A minibinder against the GGDEF domain of DgcP

The starting design is a 91-residue minibinder that meets the GGDEF domain of Escherichia coli diguanylate cyclase DgcP mainly through helix 3, the loop before it and helix 5. All structures and binding effects here are computed predictions, not laboratory measurements.

Target sequence: HKIMIAFIDLDNFKLINDRFGHNSGDLFLIQVGERLNTLQQNGEVIGRLGGDEFLVVSLNNENADISSLRERIQQQIRGEYHLGDVDLYYPGASLGIVEVDPETTDADSALHAADIAMYQEKKHKQKTPFVAHP

Starting design: MSEEEKREVLERVYRIAKARYEREFSPEERRRIKEKGNAPNTDGRELLRFIFRLGRGEFGEEEMAEEAVRLARKYGIAINVLFRLDLGELD

Residues belong to the binder unless assigned to the target. On helix 3, Leu48 and Phe52 cover a largely nonpolar surface around target Ile5 and Ala107, while Thr42 and Gly44 form backbone hydrogen bonds with target Arg48. On helix 5, Leu85 rests on target strands.

Step 1. Lys6Arg alters a salt-bridge partner of target Glu103, and Phe52Trp enlarges the ring lying against target Ile5, Val100 and Pro102. Judged against the starting design, the pair confers little change in predicted binding and is set aside. Trp52 hydrogen-bonds to the target Thr105 backbone, but the salt bridges to target Glu103 and Asp108 disappear, so gains and losses may cancel.

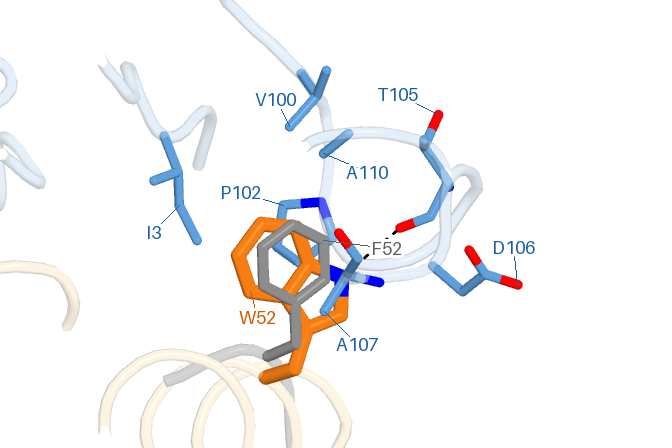
Phe52Trp near target Val100, Pro102 and Thr105, with the old side chain gray, the new one orange and target residues blue. The close-ups each come from a single predicted structure, whose polar contacts are dashed; the text counts only contacts that most of the models share.

Step 2. Gly44Gln, Leu48Tyr and Arg49Ala replace residues that respectively bond to the target Arg48 backbone, touch target Leu55 and pair with target Asp108. Checked in silico, this looks like a severe downgrade. No reliable pose emerges, so crowding and the removed charge are only possible explanations.

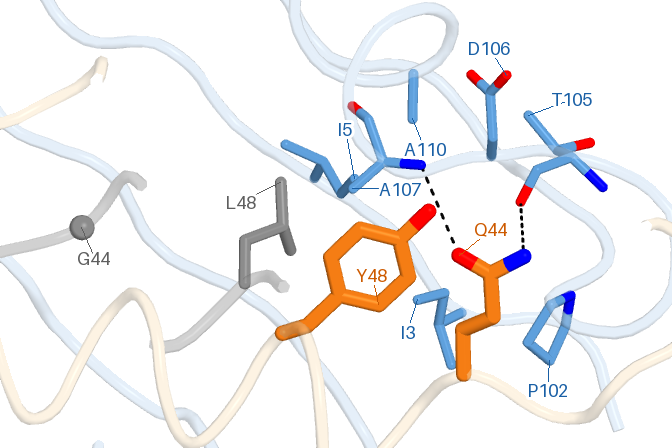
Leu48Tyr and Gly44Gln, shown with target Ile5, Ala107 and Ala110.

Step 3. Pro40Leu replaces a loop residue resting on target Gly33, while Asn41Lys and Val81Ala replace residues grazing target Arg48 and Val45, respectively. Predicted engagement of the target intensifies, and this variant becomes the current lead. Leu40 reaches target Leu29, Ile30, Arg48 and Phe54, and the Ala39 backbone bonds to target Asn37. Lys41 and Ala81 make little contact, so nonpolar burial at position 40 is the likeliest cause, though it is not isolated.

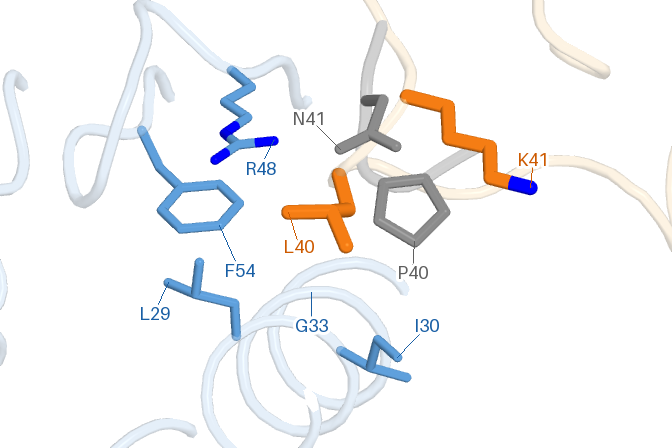
Pro40Leu and Asn41Lys, shown with target Leu29, Ile30, Arg48 and Phe54.

Step 4. Leu48Trp, Phe52Asp and Leu85Ser replace hydrophobic side chains lying on target Leu55, Pro102 and Val57, respectively. The variant is one to drop: it is predicted to bind far worse. Its placement is too uncertain to read contacts from, but a charge and a hydroxyl probably suit these nonpolar surfaces poorly, and tryptophan may not fit.

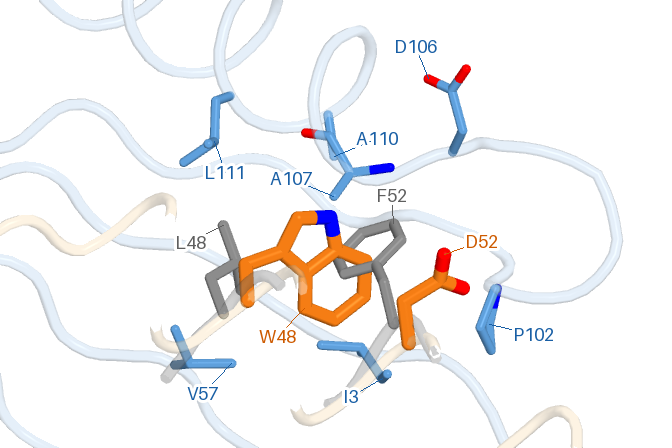
Leu48Trp and Phe52Asp, shown with target Val57, Pro102 and Ala107.

Step 5. Gly55Ala adds a methyl where glycine skims target Pro102, Arg84Lys replaces a hydrogen-bond donor to the target Gln40 backbone, and Glu89Asp shortens a residue without lasting contact. Against the current lead, predicted binding is essentially unchanged, and the set is not kept. Ala55 settles on target Pro102 while Lys84 loses the hydrogen bond, possibly an even trade.

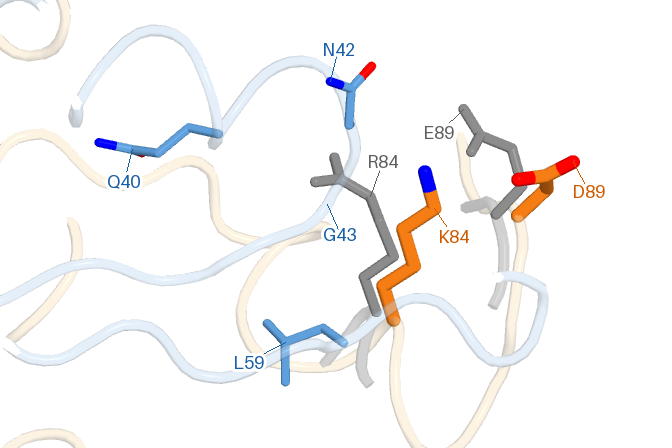
Arg84Lys and Glu89Asp, shown with target Gln40, Gly43 and Leu59.

Step 6. Asn38Ser changes a residue brushing target Gly33 and Asn37, and Leu48Val shortens one seated among target Ile5, Leu55, Ala107 and Leu111. In silico, the pair looks like a downgrade. Val48 no longer reaches target Ile5, and Ala39 and Arg56 lose hydrogen bonds. Looser packing, a shifted loop or both could be responsible.

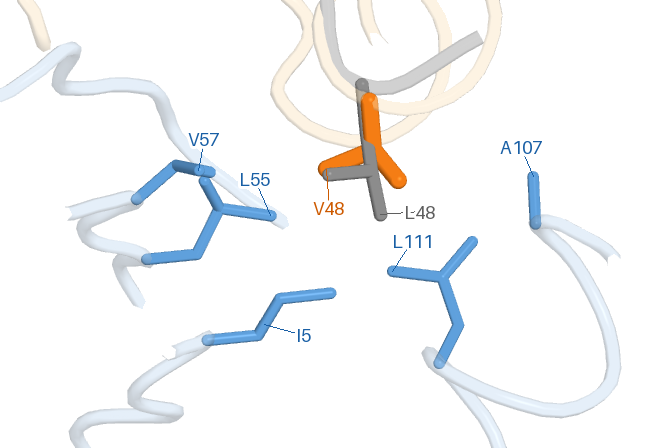
Leu48Val, shown with target Ile5, Leu55, Ala107 and Leu111.

Step 7. Glu3Asn removes a negative charge close to target Glu103, while Gly37Leu and Gly55Asn replace glycines just within reach of target Asn37 and Pro102, respectively. Modelled engagement wanes. The new residues contact target His1, Asn37 and Pro102, but Leu40 leaves target Leu29 and Phe54. Added contact at the edges may not repay that lost nonpolar packing.

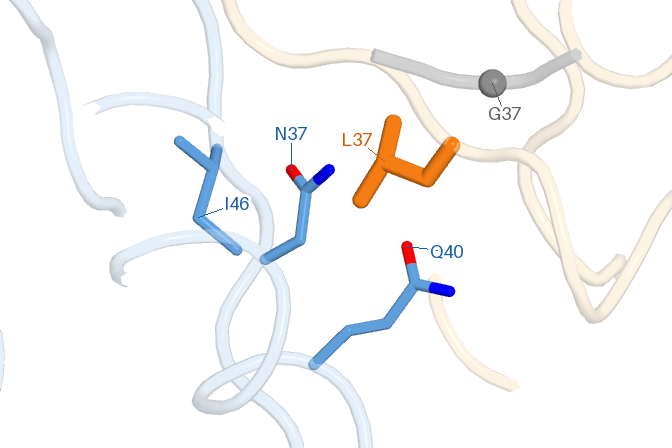
Gly37Leu, shown with target Asn37, Gln40 and Ile46.

Step 8. Gly44Lys puts a long side chain on a backbone partner of target Arg48, and Arg56His replaces a donor to the backbone of target Pro102 and Thr105. This variant is dropped, with much weaker binding predicted. No dependable pose is available to explain it, though the parallel with step 2 casts suspicion on replacing Gly44.

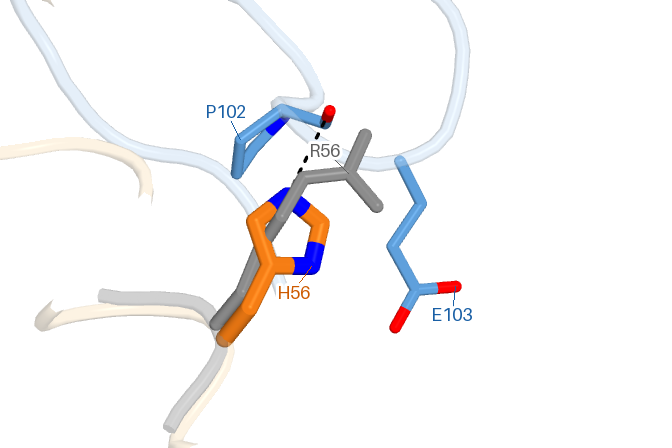
Arg56His with target Pro102 and Glu103, the old binder superimposed on the new pose.

Step 9. Arg84Lys again replaces the donor to target Gln40, now alongside Asp86Phe at a position that only grazes target His1. Judged against the current lead, the pair confers improved predicted binding and is carried forward. Phe86 meets target Pro102, and Leu85 trades target Leu59 for Val45. Lys84 makes little contact and brought no net gain in step 5, so the new aromatic ring is the more plausible contributor.

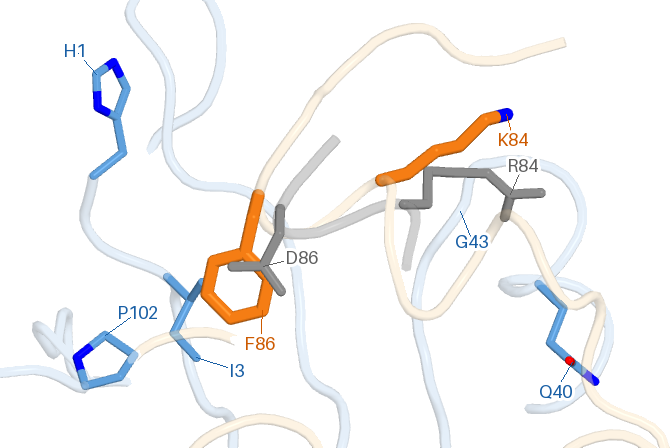
Asp86Phe and Arg84Lys, shown with target His1, Ile3, Gln40 and Pro102.

Step 10. Leu40Val trims the side chain on target Leu29, Ile30 and Phe54, Lys41Asn reverts a position with no stable contact, and Gly55Ala returns beside target Pro102. Checked in silico, this looks like an upgrade and becomes the current lead. Val40 gives up target Phe54 but gains a backbone hydrogen bond to target Arg48. Ala55 rests on target Pro102, and Asn38 bonds to the target Ile30 backbone. The loop may seat better, though no single replacement can take the credit.

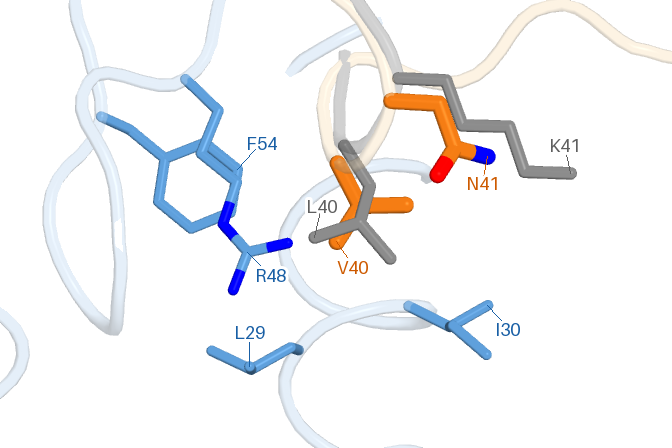
Leu40Val and Lys41Asn, shown with target Leu29, Ile30, Arg48 and Phe54.

Step 11. Leu47Ile and Leu85Val introduce beta-branched side chains where leucines cover target Val45 and target Val57 to Leu59, respectively. Predicted engagement weakens. Ile47 makes only glancing contact, Val85 touches just target Val45, and Thr42 loses its backbone bond to target Arg48. Leucine's shape and reach may suit these strands better.

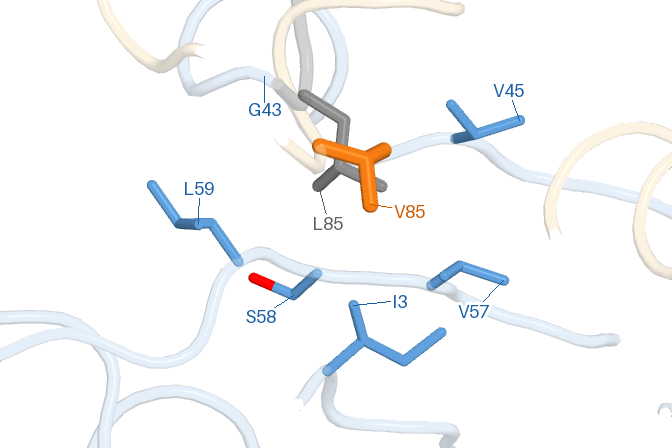
Leu85Val, shown with target Val45, Val57, Ser58 and Leu59.

Step 12. Asn38Asp, Ala39Pro and Thr42Ile change loop residues hydrogen-bonded to target Ile30, Asn37 and Arg48, respectively. The variant shows no clear predicted gain or loss, and the current lead stands. Asp38 and Pro39 lose those bonds, but Ile42 preserves the backbone pairing and Val40 reaches target Phe54, which may compensate.

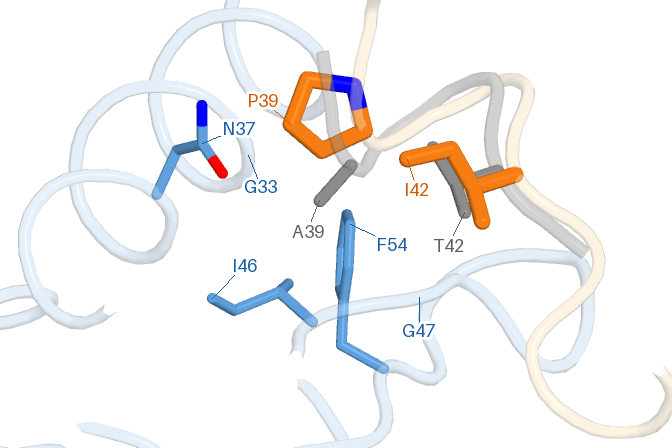
Ala39Pro and Thr42Ile, shown with target Gly33, Asn37 and Gly47.

Step 13. Gly44Tyr enlarges a backbone partner of target Arg48, Leu48Gln makes a contact with target Ile5 and Leu111 polar, and Leu85Ile reshapes one with target Val57. Against the current lead, the set confers greatly diminished predicted binding. Tyr44 keeps the backbone bond and, like Ile85, adds contacts, so contacts alone explain the result poorly. Gln48 does lose target Ile5, Val57 and Leu111, and Asn38 and Ala39 leave target Gly33, perhaps because Tyr44 displaces the loop.

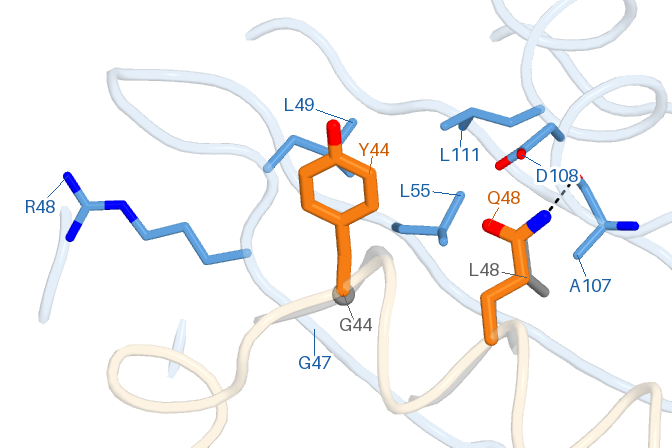
Leu48Gln and Gly44Tyr, shown with target Arg48, Leu55, Ala107 and Leu111.

Step 14. Asn38Gln lengthens the donor to the target Ile30 backbone, while Leu48His and Phe52Tyr add polar groups over target Ile5 and Ala107. In silico, it looks like a wash and is not adopted. His48 and Tyr52 retain much of the packing and bond to the backbone of target Ala107 and Thr105, respectively, perhaps offsetting loop contacts lost by Gln38 and Ala39.

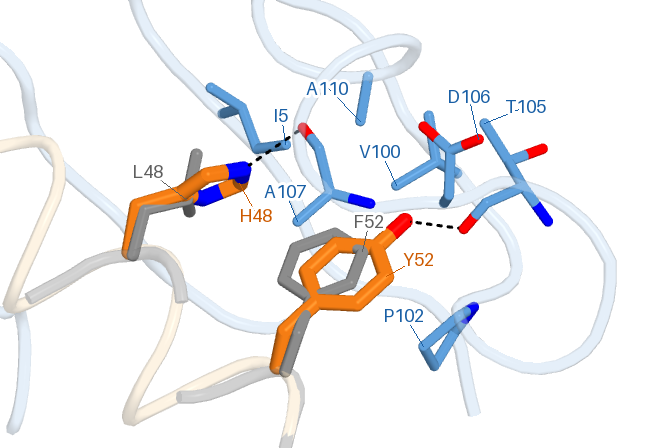
Phe52Tyr and Leu48His, shown with target Ile5, Pro102, Thr105 and Ala107.

The best design comes from step 10 and differs from the start by Pro40Val, Gly55Ala, Val81Ala, Arg84Lys and Asp86Phe. It is predicted to bind far better than the starting design, with a confidently modelled interface.

Final design: MSEEEKREVLERVYRIAKARYEREFSPEERRRIKEKGNAVNTDGRELLRFIFRLARGEFGEEEMAEEAVRLARKYGIAINALFKLFLGELD

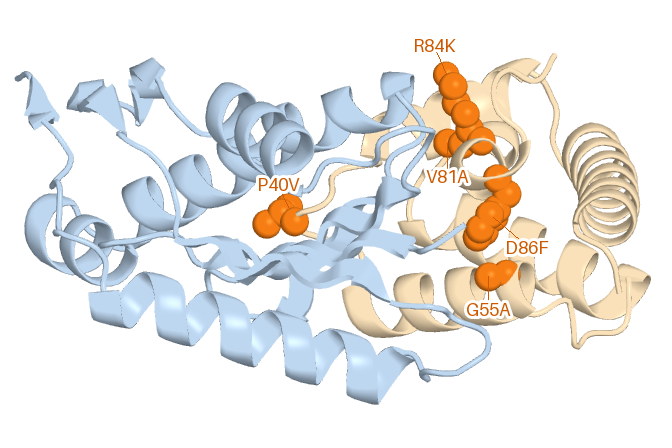
The final complex, with the target pale blue, the binder pale orange and side chains that differ from the start as orange spheres.

The predictions favor a hydrophobic center on helix 3: leucine at position 48 against target Ile5, Leu55 and Leu111, and an aromatic ring at 52 against target Val100 and Pro102. Histidine at 48 and tyrosine or tryptophan at 52 appear tolerated in the combinations tried. Around this center, they favor valine or leucine at 40 for target Leu29 and Ile30, leucines at 47 and 85 for the strands, alanine at 55, and phenylalanine at 86, which finally rests on target Ile3 and Leu59. Polar support comes from the backbones of 40, 42 and 44 bonding to target Arg48, from Arg49 pairing with target Asp108, and from Arg56 bonding to the backbone of target Pro102 and Thr105.

They disfavor large side chains in place of Gly44, shorter ones at 48 or 85, tyrosine, tryptophan or glutamine at 48, and aspartate at 52. Each of these cautions is inferred from replacements made in combination.